Side-chain replacements in a minibinder against a MarR family protein

A phenylalanine on a helix near the target's N terminus is the landmark of this site, with both helices of the starting binder gathered around its ring. The target is a MarR family protein from Planctomycetia, possibly a single domain of it, and the binder has 66 residues. All structures here are computed, and every statement about binding rests on a prediction for the interface, with nothing measured.

Target sequence: MTKNKPKGKGTAPDRFRILNAFVDFSLRELTRNEIAVWMVLFRDTRKGTATVSQKFIAERCGISERTVRRMVLQLVNAGLLVVVRRGGIAVGASTYKVIPVTKTNFERRSKRWSIKEDNQLSG

Starting binder: EFYFYNIDSMSKEQIKEHAQYLIDKIISWFRKNGDGGEYQTYMESFFRDVAEESAQEFIEYKEEQQ

A model of the two together, with the target as the first chain:
């Protein structure tokens, strides 16, 4: 077989790297439902975004759509997700982008996280 | 604890082993807050598939670089 596959446009190594960073740096900060919702959106990402209805996410995760909305908000606040386009009945499913964690962003986040914990203990 | 792996230098065998590490970590944290219901088992299988797919994609990418 001599078919040439096109070079990855930064997706394959980025996806494994994104997953690796999520596991190493984010898991301990998340609830089970946040983990589930993130994993569904990560799996369904195509060409950098995932267009998925909240009903589908809810059904796959075994939670309500209201809970999905709360989890999306928490993931956005945690810097792990961006809502690229909001969906609706007339518009269709929402579009999300799973945010990669880089070494630089991890070092910045780790410093901020440590400072936050110190302040809570002191305060 | 935080830690980094340099995935760019991993061999094919190391990538497969690392995928198992990722699966084990995800399932471990998911179980700590789980209720043991049917969705628990389903989600764990889903997580395994995701990690294995990601690892296989990375392996194929590295083979393309040769």
């Amino acid at each position: 077989m001599t078919k040439n596959k096109p070079k990855g446009k930064g997706t394959a190594p980025d996806r494994f790297r994104i997953l690796n960073a999520f596991v190493d740096f984010s898991l301990r900060e998340l609830t089970r439902n946040e983990i589930a919702v993130w994993m569904v959106l990560f799996r369904d990402t195509r060409k950098g975004t995932a267009t998925v209805s909240q009903k589908f996410i809810a059904e796959r995760c075994g939670i309500s759509e209201r809970t999905v909305r709360r989890m999306v908000l928490q993931l956005v606040n945690a810097g792990l997700l961006v809502v690229v386009r909001r969906g609706g009945i007339a518009v269709g499913a929402s579009t999300y982008k799973v945010i990669p964690v880089t070494k630089t962003n991890f070092e910045r986040r780790s410093k901020r996280w440590s400072i936050k914990e110190d302040n809570q203990l002191s305060g | 604890e935080f830690y980094f792996y340099n995935i760019d230098s991993m061999s094919k065998e190391q990538i497969k082993e690392h995928a198992q590490y990722l699966i084990d970590k995800i399932i471990s944290w998911f179980r700590k807050n789980g209720d043991g219901g049917e969705y628990q088992t389903y989600m764990e299988s889903f997580f395994r598939d995701v990690a294995e797919e990601s690892a296989q994609e990375f392996i194929e990418y590295k083979e393309e670089q040769q």

That phenylalanine is the target's F16. The site continues through the largely nonpolar target residues L19, V23, I35, A36, M39 and F42, and is bordered by arginines, including R15, R17, R32, R43 and R60. Each design is made from, and compared with, the best one so far, called the reference. Replacements are always in the binder.

Design 1. Y5A shortens a tyrosine in the N-terminal loop that only grazes the target's N20. The calculation shows no clear preference. Alanine makes no lasting contact, and the binder's F4 leaves the target's F25, suggesting that this loop contributes little in the starting pose.

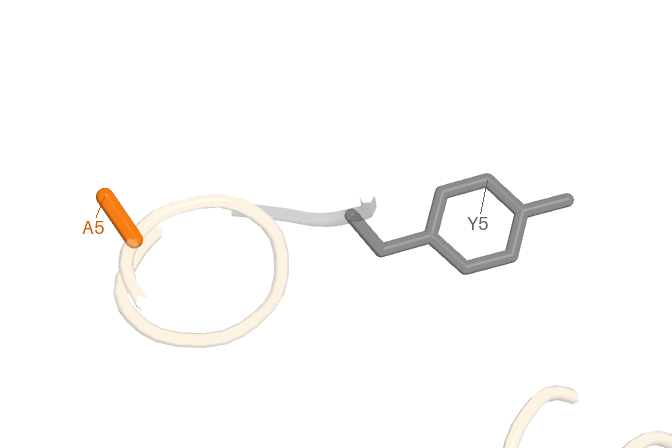
Y5A, with the old binder laid onto the new pose and no target residue near enough to draw; close-ups show old side chains in gray, new ones in orange and target residues in blue. Here and below, any dashes link polar atoms that lie close in one sampled model; a bond that most other predictions lack is treated as absent in the text.

Design 2. I7W, H18N, Y21K and V50D are made together. On the target, I7 packs against F16 and R17, H18 touches F16 and hydrogen-bonds to N20, Y21 brushes D24, and V50 rests on M39, F42 and R43. The set is strongly disfavored by the calculation, and no reliable pose emerges. Placing aspartate against a mostly nonpolar patch is a plausible cause, though it is not tested alone.

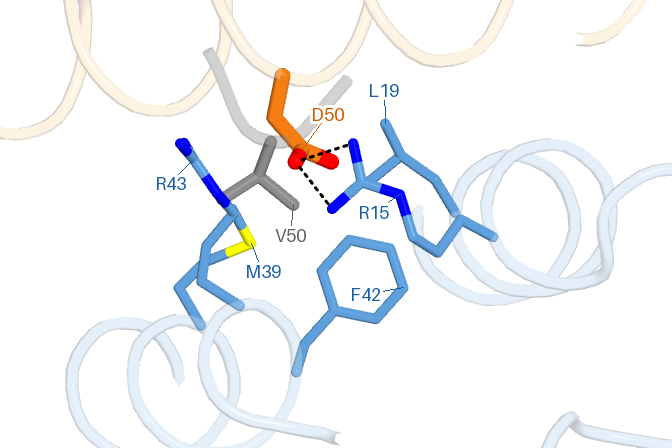
V50D with the target's R15, L19, M39, F42 and R43.

Design 3. This design combines E1R, Y21R, N33Q and E64S. N33, in the loop between the helices, lies against the target's R32, while the other three make little or no contact. The predicted effect is neutral. Q33 hydrogen-bonds to the target backbone at L30 and R32, but the binder's E53 loses its salt bridge to the target's R43, so gains and losses may cancel.

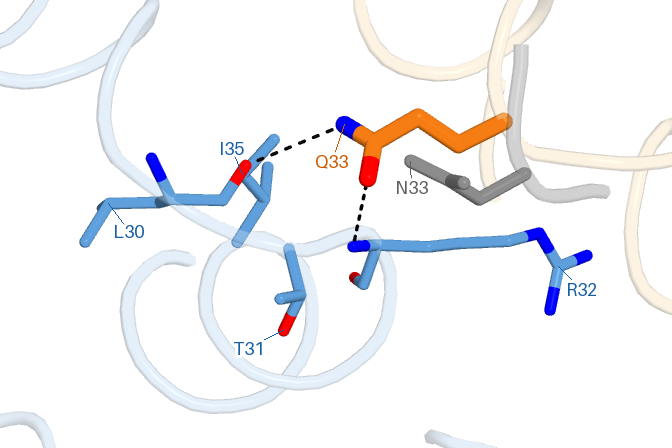
N33Q with the target's L30, T31, R32 and I35.

Design 4. F2Y adds a hydroxyl to an N-terminal ring that lies on the target's F25. Predicted binding is essentially unchanged. The tyrosine leaves F25 and only skims the target's K103, which suggests that the original ring contact is dispensable.

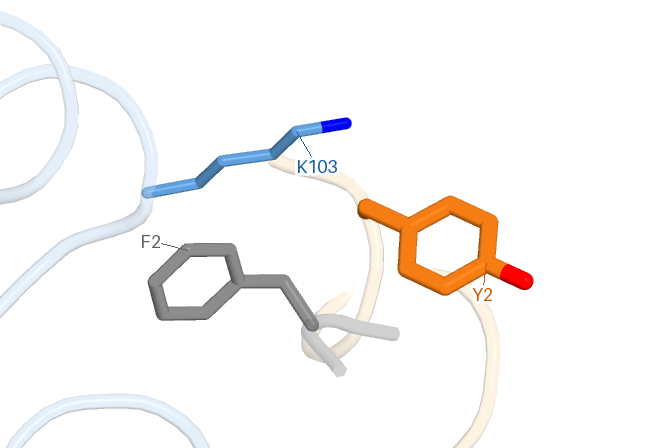
F2Y with the target's K103, the old binder laid onto the new pose.

Design 5. F4A removes the other binder ring that meets the target's F25. The replacement is computed to be neutral. Alanine still reaches F25 and also touches the target's D24, so a large side chain seems unnecessary here.

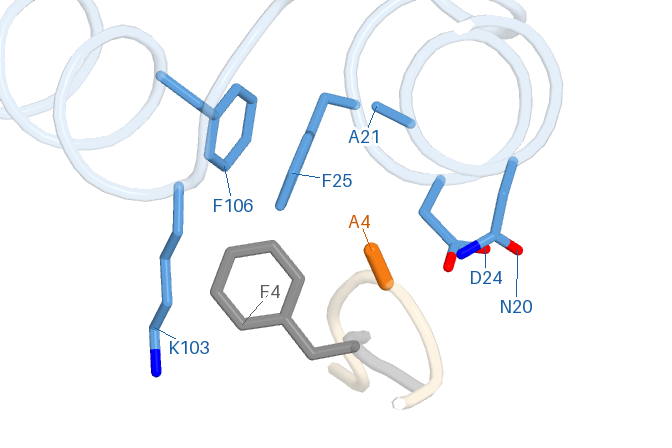
F4A with the target's N20, A21, D24, F25, K103 and F106.

Design 6. I15E, F46H, E53K and S54N alter both helices. I15 and S54 touch the target's F16, F46 covers its M39, V40, R43 and R60, and E53 pairs with its R43. The predicted effect is strongly negative, and the complex cannot be modelled with confidence. Nonpolar packing surfaces become polar and a salt bridge becomes a pairing of like charges; either could contribute.

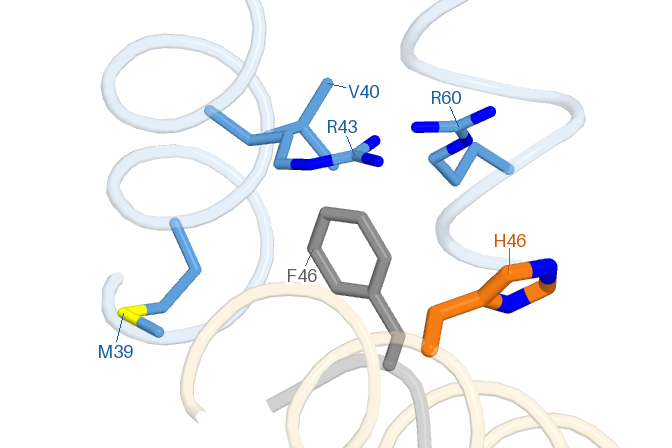
F46H with the target's M39, V40, R43 and R60, the variant laid onto the earlier design's pose.

Design 7. V50E, on its own, changes the second-helix valine that sits on the target's M39, F42 and R43. It is predicted to weaken binding. Glutamate forms a salt bridge with the target's R15 and keeps F42, but loses M39 and R43. The new charge pair apparently cannot repay the lost packing, consistent with the result for the aspartate-containing design 2.

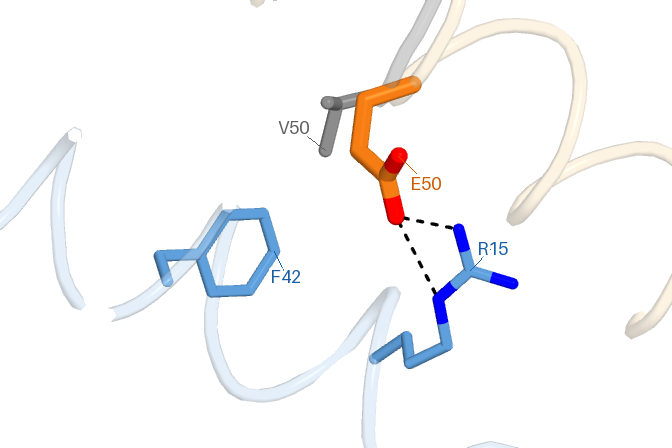
V50E with the target's R15 and F42, the old binder laid onto the new pose.

Design 8. H18Q exchanges the first-helix histidine that touches the target's F16 and hydrogen-bonds to its N20. The replacement is favored by the calculation. Glutamine keeps both interactions, and its flexible amide may meet N20 with better geometry, although the contacts alone do not explain the gain. This design becomes the reference.

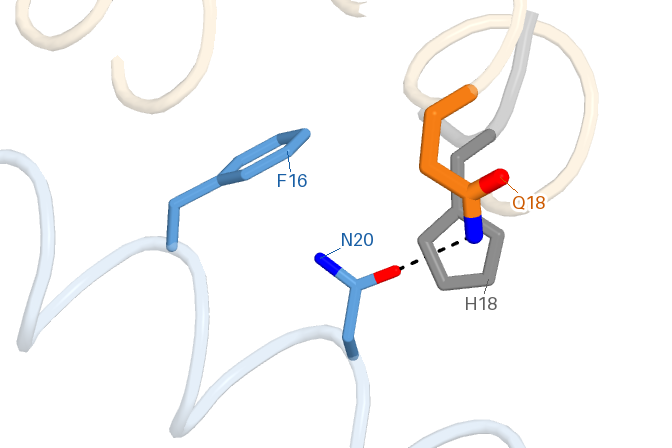
H18Q with the target's F16 and N20.

Design 9. I15T puts a smaller, more polar branched residue where isoleucine meets the target's F16. The predicted effect is positive. Threonine still touches the ring, and the binder's L22 and I26 regain contacts with the target's F16 and M39, respectively, that lapsed in design 8. Less bulk may let the first helix settle more closely. The new reference carries both H18Q and I15T.

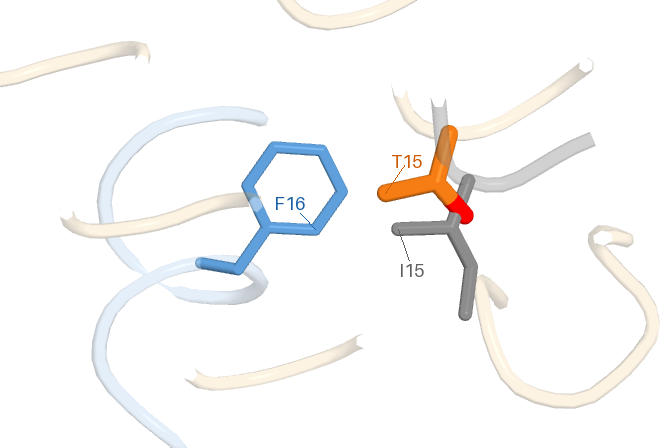
I15T with the target's F16.

Design 10. M43L replaces a second-helix methionine that lies over the target's A36. The calculation strongly disfavors it. Leucine still touches A36, but the binder's I26 loses the target's M39 and the binder's N33 loses the target's R32. A branched side chain may fit poorly where the slender, flexible methionine lies, shifting its neighbors.

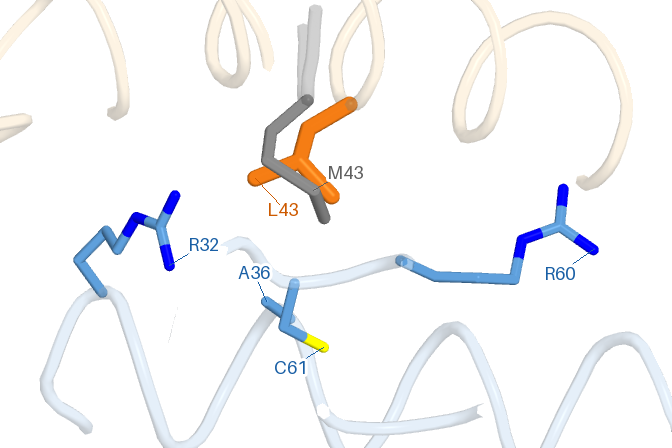
M43L with the target's R32, A36, R60 and C61.

Design 11. A55N enlarges a second-helix alanine whose methyl group rests on the target's F16. This is computed to be highly unfavorable. Asparagine keeps only a glancing contact with the ring, and the binder's Q40 loses its hydrogen bond to the target's R32. A larger, polar group probably does not suit this close nonpolar contact.

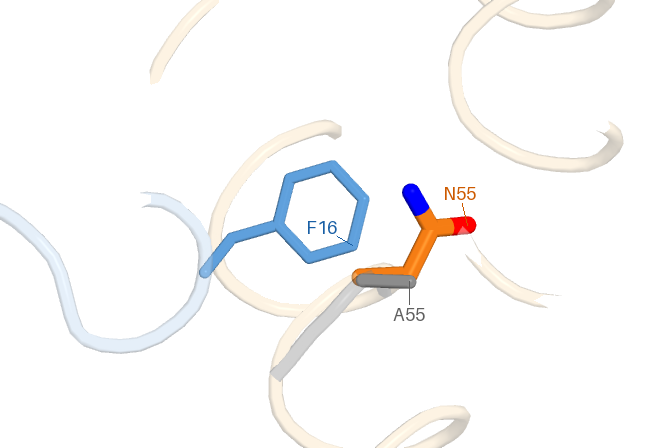
A55N with the target's F16.

Design 12. A55G removes the same methyl group from beside the target's F16. Binding is predicted to weaken greatly, and no dependable pose is found. Glycine offers no side chain for packing and tends to destabilize helices. Taken with design 11, this suggests that the position needs a small, nonpolar, helix-forming residue.

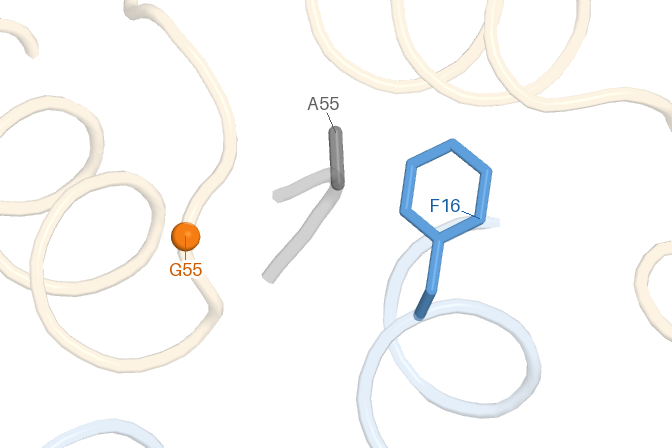
A55G with the target's F16, the variant laid onto the earlier design's pose.

Design 13. M10Y, Q18N, Y42R and Y61K are introduced together. On the target, M10 grazes F16, Q18 engages F16 and N20, Y42 brushes R60, and Y61 packs against A12 and P13. The combination is heavily disfavored by the calculation. N18 keeps the same partners, Y10 has none, and K61 trades its packing for a salt bridge to the target's D14. That lost packing, or the positive charge of the binder's R42 near the target's R60, might be responsible, but neither is isolated.

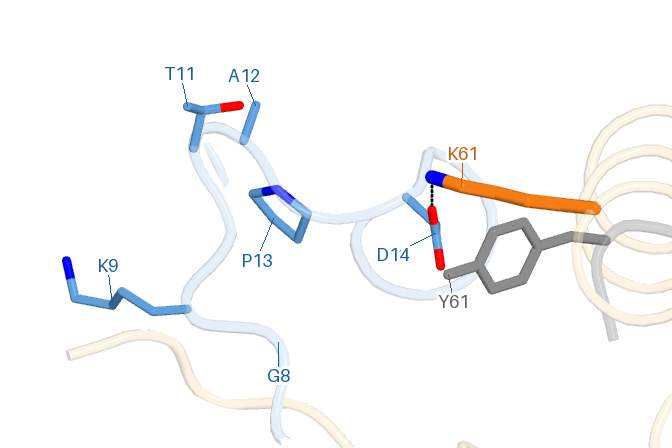
Y61K with the target's G8, K9, T11, A12, P13 and D14.

Design 14. The replacements are L22I, F30L, N33D and E64K. L22 sits among the target's F16, L19, N20 and V23, both F30 and N33 touch its R32, and E64 barely reaches its P6. The predicted effect is large and negative. I22 keeps the same neighbors and D33 gains a salt bridge to R32, but L30 of the binder makes no lasting contact. Loss of the aromatic ring or the altered branching at position 22 could outweigh the new charge pair.

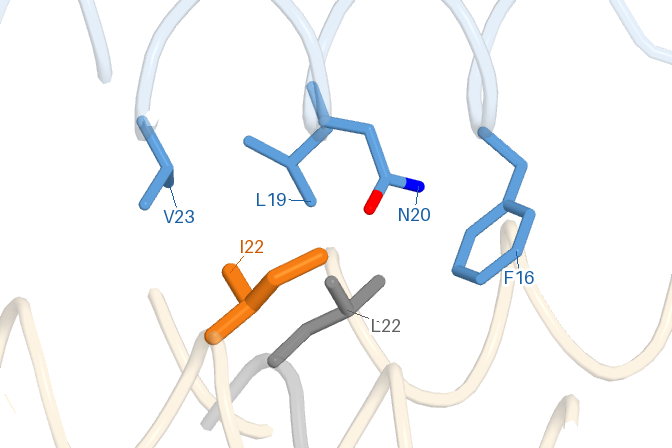
L22I with the target's F16, L19, N20 and V23.

Design 15. W29R, Q40D, A51V and S54A are combined. On the target, W29 lies against L27 and R28, Q40 hydrogen-bonds to R32, A51 barely reaches L19, and S54 touches F16 and F42. Together they are predicted to strengthen binding. R29 keeps the old partners, adds the target's I35 and hydrogen-bonds to the target backbone at L30. D40 forms a salt bridge with R32, V51 packs against L19, and A54 retains F42. Better charge pairing and fuller nonpolar packing may both help, but the credit cannot be divided. All four are carried into the new reference.

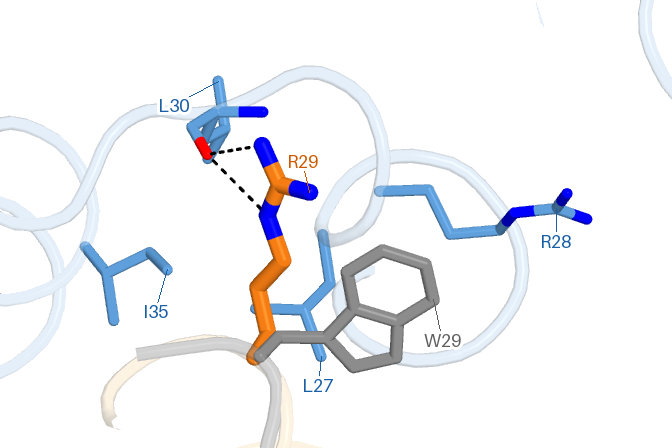
W29R with the target's L27, R28, L30 and I35.

Design 16. N33S shortens the loop asparagine, which now only brushes the target's R32. The calculation neither favors nor disfavors it. Serine hydrogen-bonds to R32 through its own backbone, an interaction that requires no particular side chain.

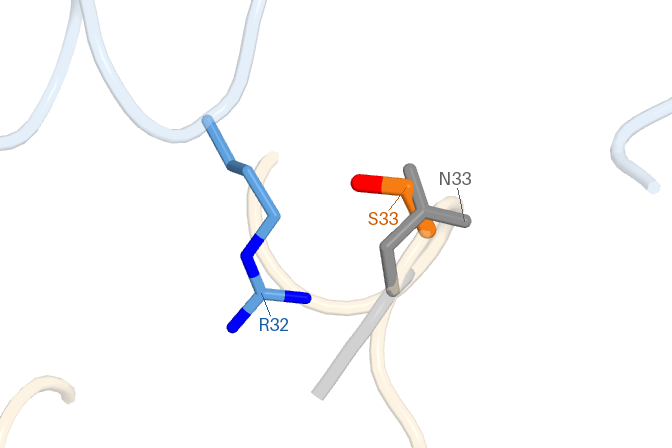
N33S with the target's R32.

Design 17. Y5W changes a tyrosine that, in the current reference, lies across the target's R17, N20, A21, D24 and F25, with hydrogen bonds to R17 and D24. The predicted effect is negligible. Tryptophan holds none of these contacts, and the binder's F2 and Y3 now meet the target's W113. The N-terminal loop seems able to adopt alternative poses of similar merit.

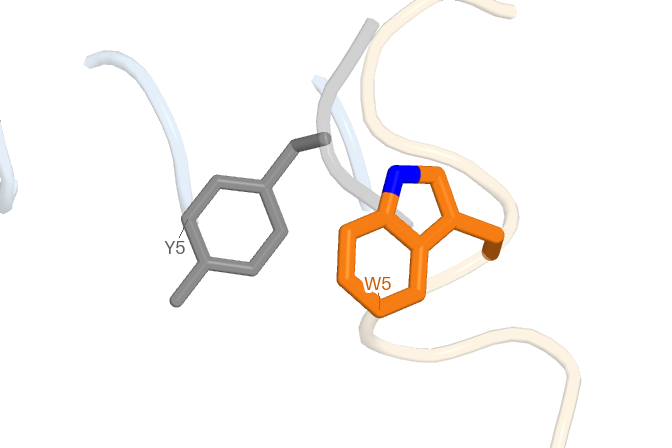
Y5W, with the old binder laid onto the new pose and no target residue near enough to draw.

Design 18. Y61W enlarges a ring near the end of the second helix that packs against the target's P13. Predicted binding stays about level. Tryptophan keeps P13, adds the target's T11 and A12, and hydrogen-bonds to the T11 backbone. These added contacts, at the edge of the site, apparently count for little.

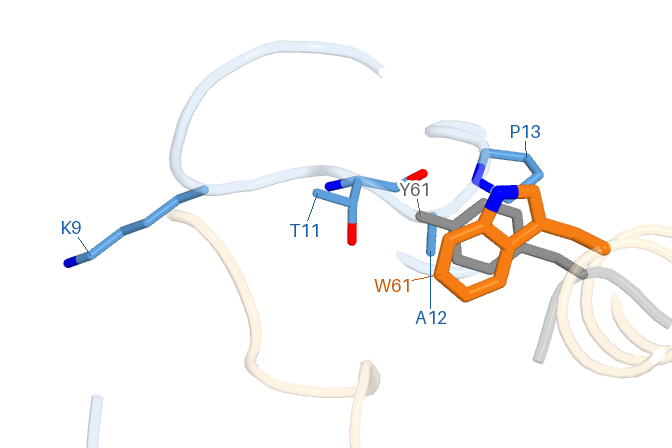
Y61W with the target's K9, T11, A12 and P13.

The best design overall is design 15, which carries I15T, H18Q, W29R, Q40D, A51V and S54A. It is computed to be far more favorable than the start, and its interface is modelled with confidence.

Final binder: EFYFYNIDSMSKEQTKEQAQYLIDKIISRFRKNGDGGEYDTYMESFFRDVVEEAAQEFIEYKEEQQ

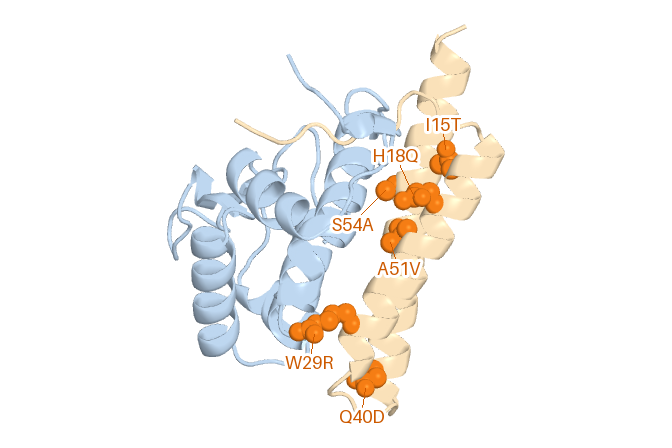
The final complex, with the target in pale blue, the binder in pale orange and side chains that differ from the start as orange spheres.

The predictions favor a closely fitted surface around the target's F16: alanine at binder position 55, threonine at 15, and glutamine at 18, which also hydrogen-bonds to the target's N20. Along the adjoining nonpolar patch, they favor methionine at 43 over the target's A36 and valine at 50 against its M39 and F42. The binder's L22, I26, F30, F46 and F47 complete this surface, although none is tested alone. Arginine at 29, aspartate at 40 facing the target's R32, valine at 51 and alanine at 54 are favored as a group.

The calculation argues against asparagine or glycine at binder position 55, leucine at 43 and an acidic residue at 50. It gives no support to trading packing for a salt bridge, even on this arginine-rich target. Binder positions 2, 4, 5 and 33 appear tolerant, and position 61 accepts either tyrosine or tryptophan, so the predictions favor attention to shape at the center of the interface over extra contacts at its edges.